# Design review: a minibinder for a Klebsiella oxytoca regulator

The target was a helix-turn-helix transcriptional regulator from Klebsiella oxytoca.

Target sequence: MIFTKIIRGFIRDKYTQSNIAQAHIIFTEMEPGEIFLCHDELKYKKEKSLLFILQEKKSVSSKSEIPNCTKDCLFLYKSDSIPVITGKIYIHINLFLLRGYEDIAPKVNLCINCPCKSITHAQSKVIHALSLGLNQMQIARELKVNYKTVYSHKKNVMHDFKIKGTQDLNKFMHVLNKRKQFIS

Starting binder sequence: MILDALEKGKLNIYVKGSSFLPEVLSNLERLLLAEKEAGKTKELTLEFLRKYYKEDKKHADEEEKKEVREVYKGQLKYFGLEKYEKDFFKDD

Co-folded model of the target and the binder:
């Protein structure tokens, strides 16, 4: 209780603009493909804040591929042992504190030329139908497009968001559903 | 240092959407309290840095390995261990 209460007493977990703007250190978990999406709330973080992004496994080849608001992030991987993850956090927080950080507001033009990705309306319809359990032939029938078009939309999404396999696609579809991407 | 900043209210931490992090943060807290009581020597710090470097390289591609290397060069300098830099990276 005493150990956990000390650190947990300084943890905020409601994902709001105010909580992000006040944070010096941010931990966020991302599912397969999620890192490439626009993270509207992260644009409000302090410029020099320390951002840890927890992923199951490595999916980013170059930081030029991820949104500008996440460019300075440090990746953590669930496949690593707890001591390894803890040590990386410890070292980087120590370095952050010793360098002396300042409360610097985010750059006004942070999102200019941001390489964040989105799905098209046509892709959204295909992905939404997949999330409801329809197979690709059923989707082609429901959307009145040929099977090749459905397959191409699915494959293009998986390629653009670095998604490999059905399990990771299912996780990505849940991310999109939570973000209400299927409605637009 | 980390614990002192937390206790003084000078370090705000935000956590989103992870059931995994509570155990990690609990282990971090134990590490911080153990360091406060026992102190750390340069030998123990170097041992930890070698361990963490090995694990970070395990998951890095060639471009990312260059970044990892630069991070650990900075860690050696921060802890006053730069004289061990050549030996630290000798197996790369």

All structures and binding outcomes here were computational predictions, not measurements.

## Round 1

The first changes were aspartate in place of the binder's Ile13 and leucine in place of Tyr14, predicted to hurt binding badly. The original residues sat on a strand paired with the target's backbone, Ile13 against target Ile11, Ile25 and Phe27. The variant could not be placed reliably. Burying a charge there was a plausible cause, though neither change was isolated.

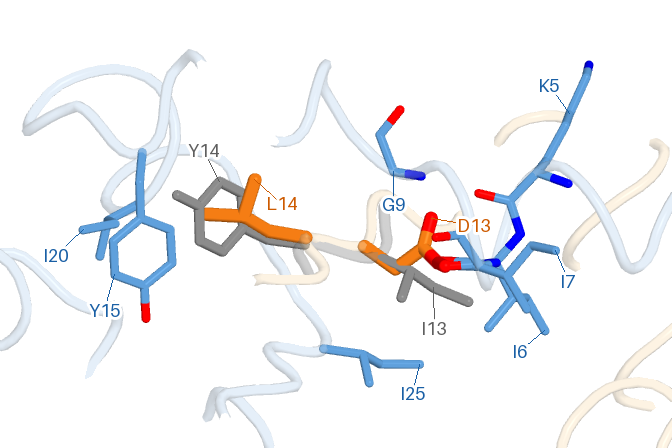
Binder Asp13 and Leu14 near target Ile7, Tyr15, Ile20 and Ile25, with old side chains gray, new ones orange and target residues blue. The close-ups each come from a single predicted structure, whose polar contacts are dashed; some don't hold up in repeat predictions, and the text doesn't count them.

## Round 2

With leucine in place of Ile2 and lysine in place of Val15, the binder roughly matched the parent sequence (the best design so far) in predicted affinity. Leu2 lost target Tyr90 and Asn94, while Lys15 traded target Phe27 for Asp13, whose opposite charge may have compensated. Ties were not carried forward.

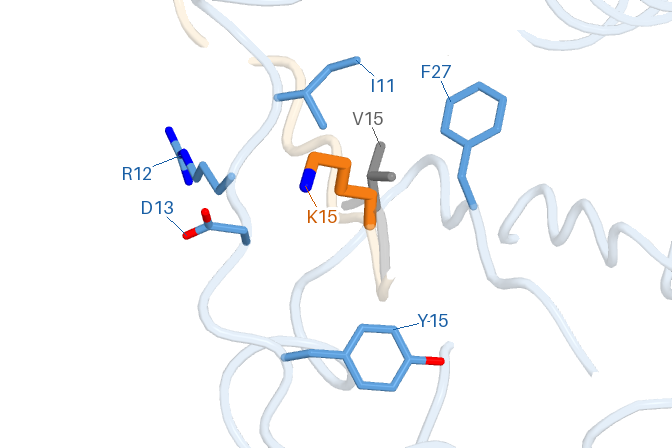
Lysine in place of binder Val15, near target Ile11, Asp13 and Phe27.

## Round 3

Threonine in place of the binder's Ile13, with isoleucine in place of Leu21, appeared detrimental to modelled binding. Both original residues had touched target Phe27, and no dependable pose emerged without them. A polar or differently branched side chain may have fitted this hydrophobic patch poorly.

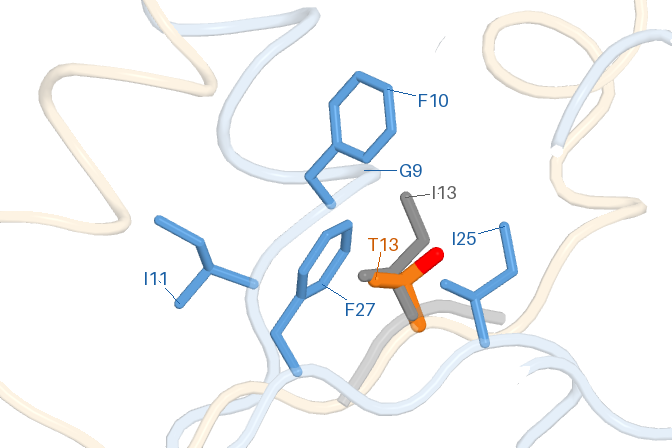
Threonine in place of binder Ile13, near target Ile11, Ile25 and Phe27.

## Round 4

Against the parent sequence, the variant with phenylalanine in place of Leu28 roughly tied on predicted affinity. From the binder's second helix, the ring kept target Thr86 and Tyr90 and added Ile89 and Ile93. There seemed to be room for bulk, but little reward.

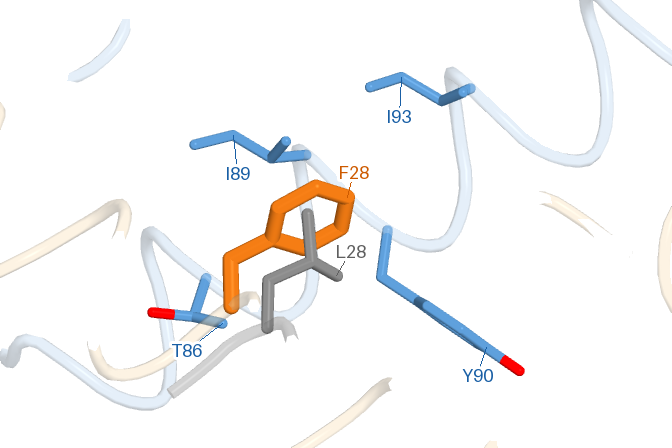
Phenylalanine in place of binder Leu28, near target Thr86, Ile89, Tyr90 and Ile93.

## Round 5

Following a change to valine in place of Met1 and glutamine in place of Glu55, the binder was predicted to bind more weakly. Met1 had rested on target Leu97 and Leu98, and Glu55 near the like-charged target Asp80. The new pose was uncertain, but lost packing may have outweighed any relief of repulsion.

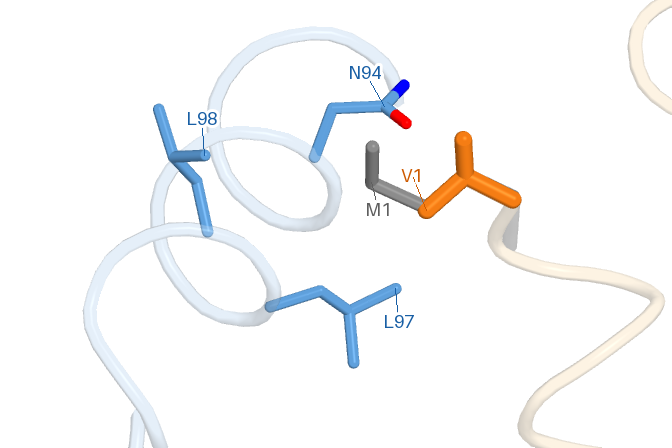
Valine in place of binder Met1, near target Asn94, Leu97 and Leu98.

## Round 6

After receiving threonine in place of Asn12 and glutamine in place of Glu64, the binder was expected to bind much as before. Thr12 preserved the backbone pairing with target His24 and Ile25 and added hydrogen bonding to His24, suggesting that the pairing mattered most. Binder position 64 had no consistent target contact either way.

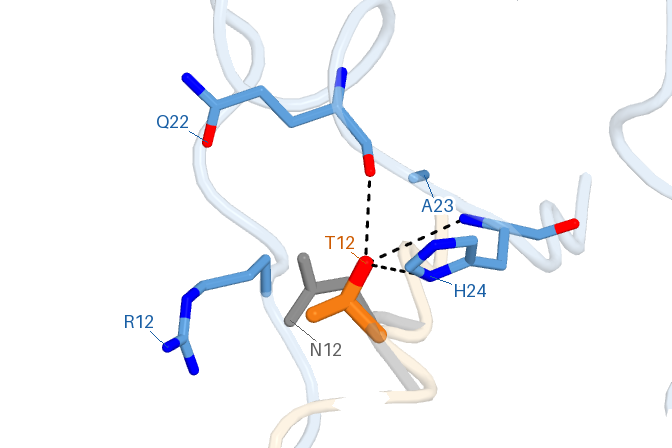
Threonine in place of binder Asn12, near target Gln22 and His24.

## Round 7

Next came leucine in place of the binder's Ile13 and arginine in place of Tyr14, which hurt predicted binding. No trustworthy pose replaced the original strand pairing. Leucine favors strands less than isoleucine does, and arginine would have brought charge toward target Ile20 and Ile26; either could have contributed.

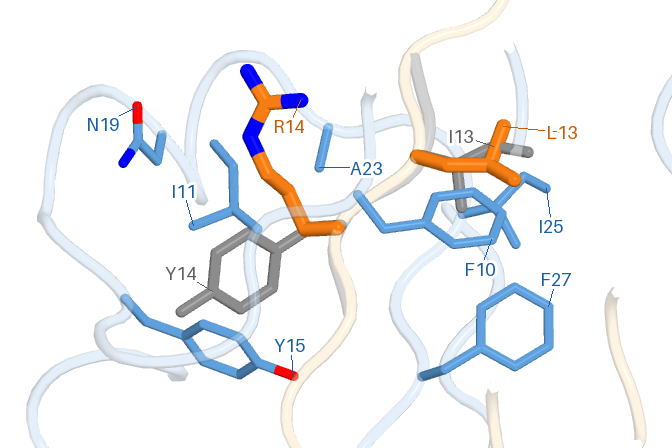
Binder Leu13 and Arg14 near target Ile11, Tyr15, Ile25 and Phe27.

## Round 8

With histidine in place of Leu11 and arginine in place of Glu29, the binder underperformed the parent sequence in predicted affinity. Leu11 had lain against target His24, Ile25 and Leu97, while Glu29 had hydrogen-bonded to the backbone of target Thr4 and Ile7. The variant's placement was unresolved, leaving weaker packing and charge reversal as possible causes.

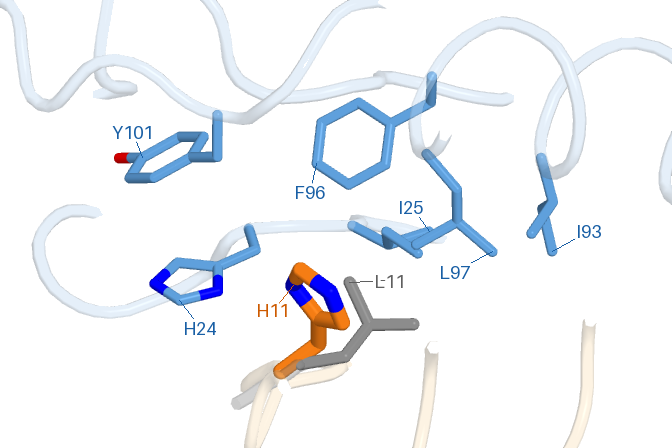
Histidine in place of binder Leu11, near target His24, Ile25 and Leu97.

## Round 9

Tyrosine in place of both Met1 and Ile2 of the binder appeared harmful to computed binding. The original pair had covered target Tyr90, Ile93, Asn94, Leu97 and Leu98. Two large rings may have crowded that helix, although no reliable structure showed this.

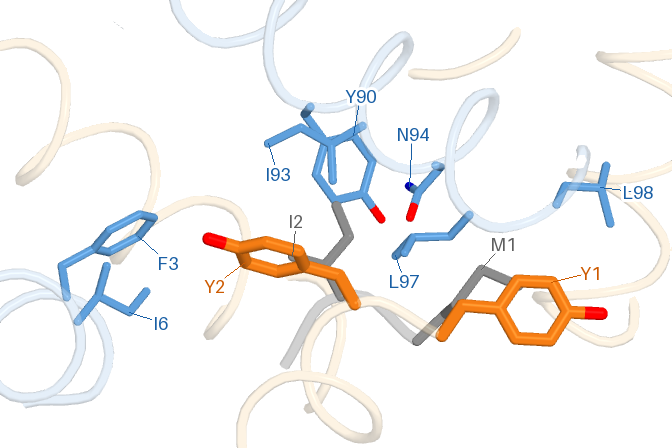
Binder Tyr1 and Tyr2 near target Tyr90, Asn94, Leu97 and Leu98.

## Round 10

Against the parent sequence, phenylalanine in place of the binder's Tyr14 came out about level on predicted affinity. The ring kept the same target neighbors, including Tyr15, Ile20 and Ile26, and the backbone pairing survived. The hydroxyl therefore seemed dispensable.

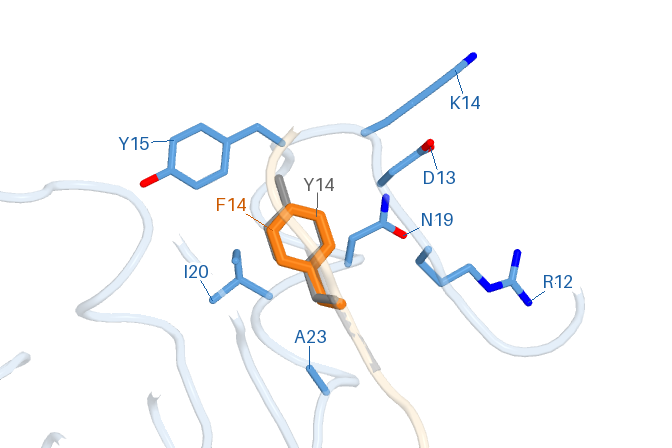
Phenylalanine in place of binder Tyr14, near target Tyr15, Asn19 and Ile20.

## Round 11

Following a change to glycine in place of Ile2 and isoleucine in place of Val71, the binder's modelled affinity fell. Ile2 had touched target Tyr90, Ile93, Asn94 and Leu97, whereas Val71 had no lasting contact. The new pose was doubtful. Glycine, which offers no side chain and destabilizes helices, was the likelier cause.

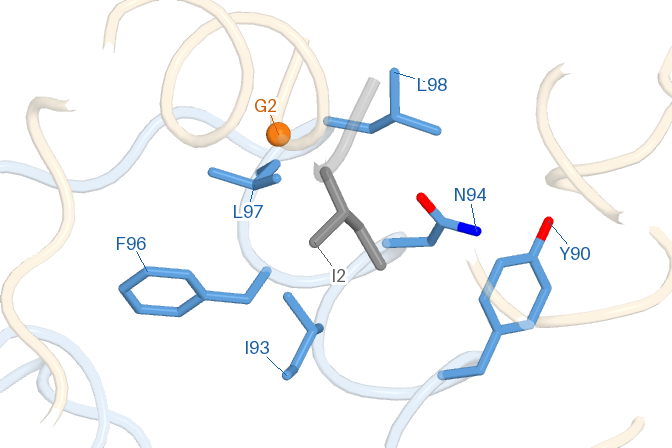
Glycine in place of binder Ile2, laid onto the earlier design's pose near target Tyr90, Ile93 and Leu97.

## Round 12

After taking serine in place of Lys40, the binder was predicted to bind about as before. The lysine, on the second helix, had only grazed target Tyr90, and serine made no persistent contact, so little seemed to depend on this position.

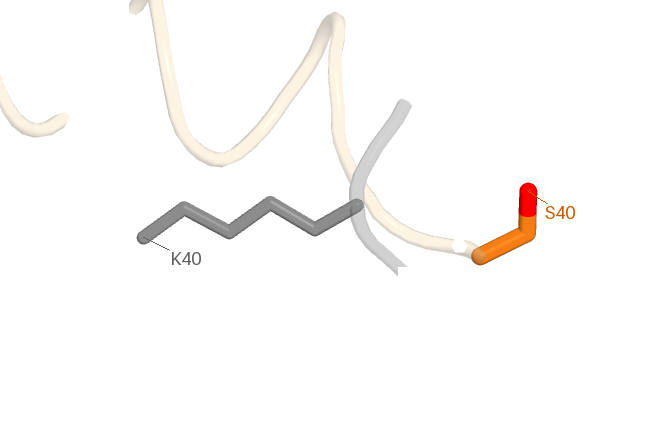
Serine in place of binder Lys40, with the old binder laid onto the new pose and no target residue close enough to draw.

## Round 13

This round put leucine in place of the binder's Tyr14 alone, and it helped predicted binding. Leu14 kept the backbone bonds to target Ile25 and Phe27, gave up target Lys14 and gained Ala23. Binder Leu11 also reached target Phe96. A compact aliphatic group may have fitted better than either ring, which pointed to Asp13 as the problem in round 1. This variant became the parent sequence.

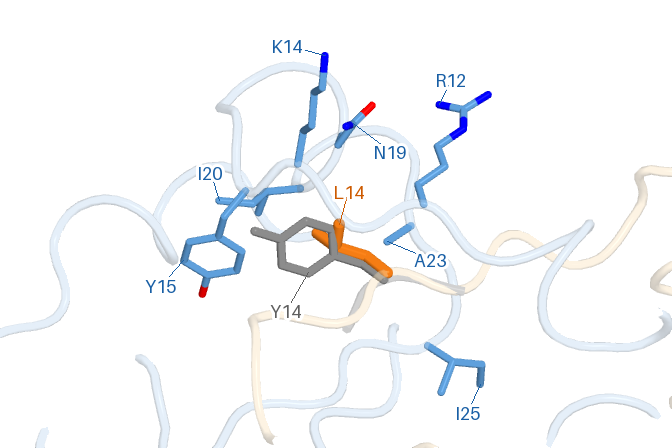
Leucine in place of binder Tyr14, near target Tyr15, Ile20 and Ala23.

## Round 14

Phenylalanine in place of the binder's Leu28, now alongside Leu14, roughly matched the parent sequence in computed affinity. It kept target Ile7 and Tyr90 and exchanged Thr86 for Ile89. The ring again seemed merely tolerated and was not retained.

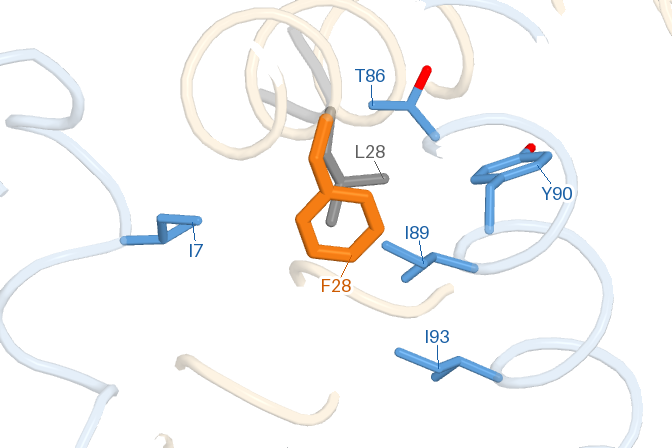
Phenylalanine in place of binder Leu28, near target Ile7, Ile89 and Tyr90.

## Round 15

Leucine in place of both Lys10 and Val24 of the binder appeared detrimental to predicted binding. Loop position 10 still only brushed target His24, and helix position 24 still met target Ile85. The contacts did not explain the loss.

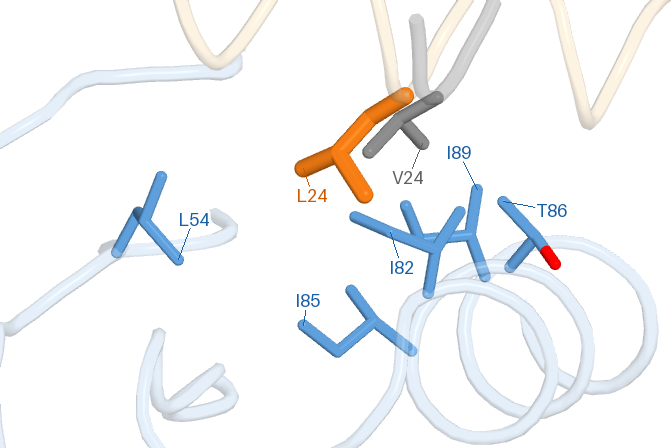
Leucine in place of binder Val24, near target Leu54, Ile82 and Ile85.

## Round 16

Against the parent sequence, the binder with phenylalanine in place of Leu28 and aspartate in place of Glu29 won by a wide margin on predicted affinity. Phe28 added target Ile89. Asp29 hydrogen-bonded to the target backbone at Lys5, Ile6 and Ile7, where glutamate had reached Thr4, Ile6 and Ile7. Binder Asn27 also gained a hydrogen bond to target Thr86.

Since Phe28 alone had tied, Asp29 appeared to make the difference, perhaps because a shorter acid held that backbone more snugly. Whether it needed Phe28 was untested. Both changes entered the parent sequence.

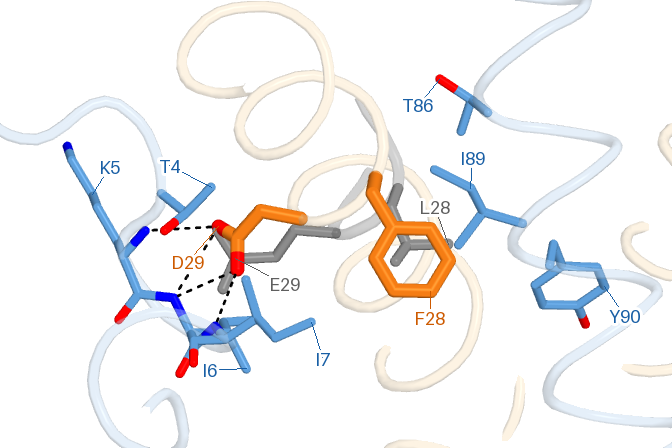
Binder Phe28 and Asp29 near target Lys5, Ile6, Ile7, Ile89 and Tyr90.

## Round 17

Following a change to aspartate in place of Glu7 and glutamate in place of Lys16, the binder was predicted to bind far more weakly. Glu7 had only skimmed target Phe10, but Lys16 had lain against target Tyr15 and Thr28 and paired with the Phe27 backbone. No convincing pose remained. Repulsion from nearby target Glu29 and Glu41 was one possible cause.

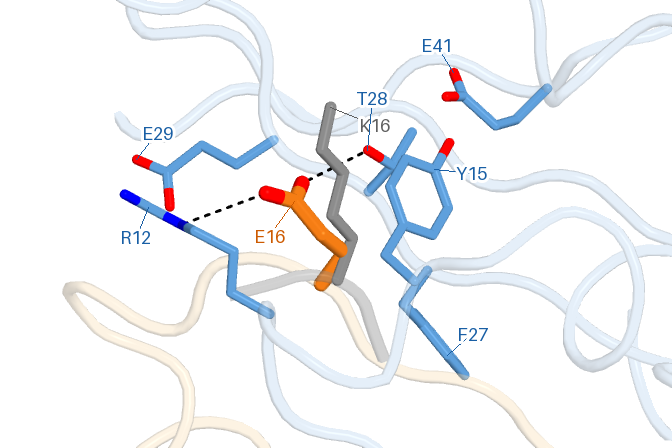
Glutamate in place of binder Lys16, near target Tyr15, Thr28, Glu29 and Glu41.

## Round 18

After receiving histidine in place of Asn27, the binder was expected to bind much more loosely. His27 kept target Ile82 and the hydrogen bond to Thr86, and added Pro83, so local contacts explained little. Elsewhere, binder Ile13, Leu21 and Asp56 lost target Ile11, Phe27 and Ile91, respectively, suggesting that the ring shifted the wider interface.

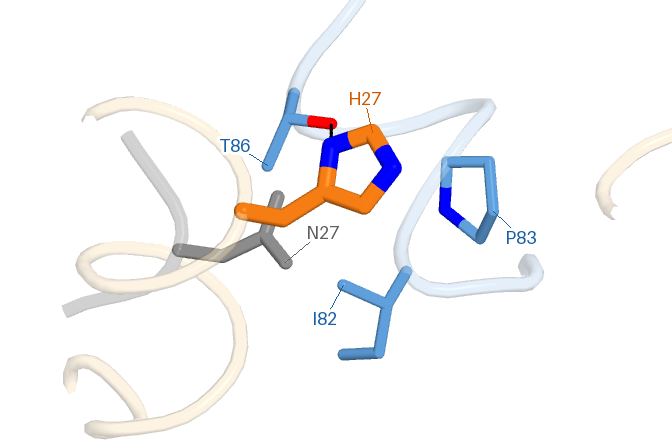
Histidine in place of binder Asn27, near target Ile82, Pro83 and Thr86.

## The best design

The best design came from round 16 and carried Leu14, Phe28 and Asp29. It was predicted to bind far better than the starting binder, with a confidently modelled interface.

Final sequence: MILDALEKGKLNILVKGSSFLPEVLSNFDRLLLAEKEAGKTKELTLEFLRKYYKEDKKHADEEEKKEVREVYKGQLKYFGLEKYEKDFFKDD

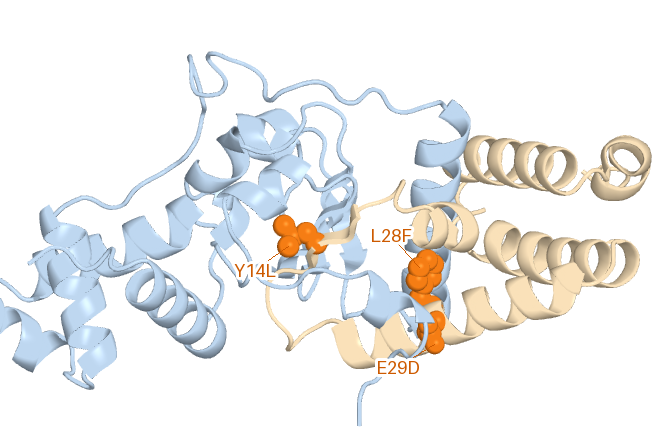
The whole final complex, with the target pale blue, the binder pale orange and the changed side chains as orange spheres.

## What this target wanted from a binder

The predictions favored a binder strand at positions 12 to 15, paired with the target backbone at Arg12, His24, Ile25 and Phe27. Isoleucine suited the hydrophobic site at binder position 13, and leucine did better than tyrosine or phenylalanine at 14. Positions 12 and 15 tolerated changes that preserved the pairing.

On the binder's second helix, they favored a short acid at 29 against the backbone of target Lys5 to Ile7, a hydrophobic residue at 28 facing target Tyr90, and asparagine over histidine at 27. Binder Met1, Ile2 and Leu11 supplied further packing on the target helix around Tyr90 to Leu98.

The predictions disfavored polar residues at binder positions 11 and 13, charge reversal at 16 or 29, arginine at 14, valine or tyrosine at 1, glycine or tyrosine at 2, and leucines at 10 and 24. All of these came from paired changes, so individual blame remained uncertain. Extra contacts alone did not reliably improve predicted binding.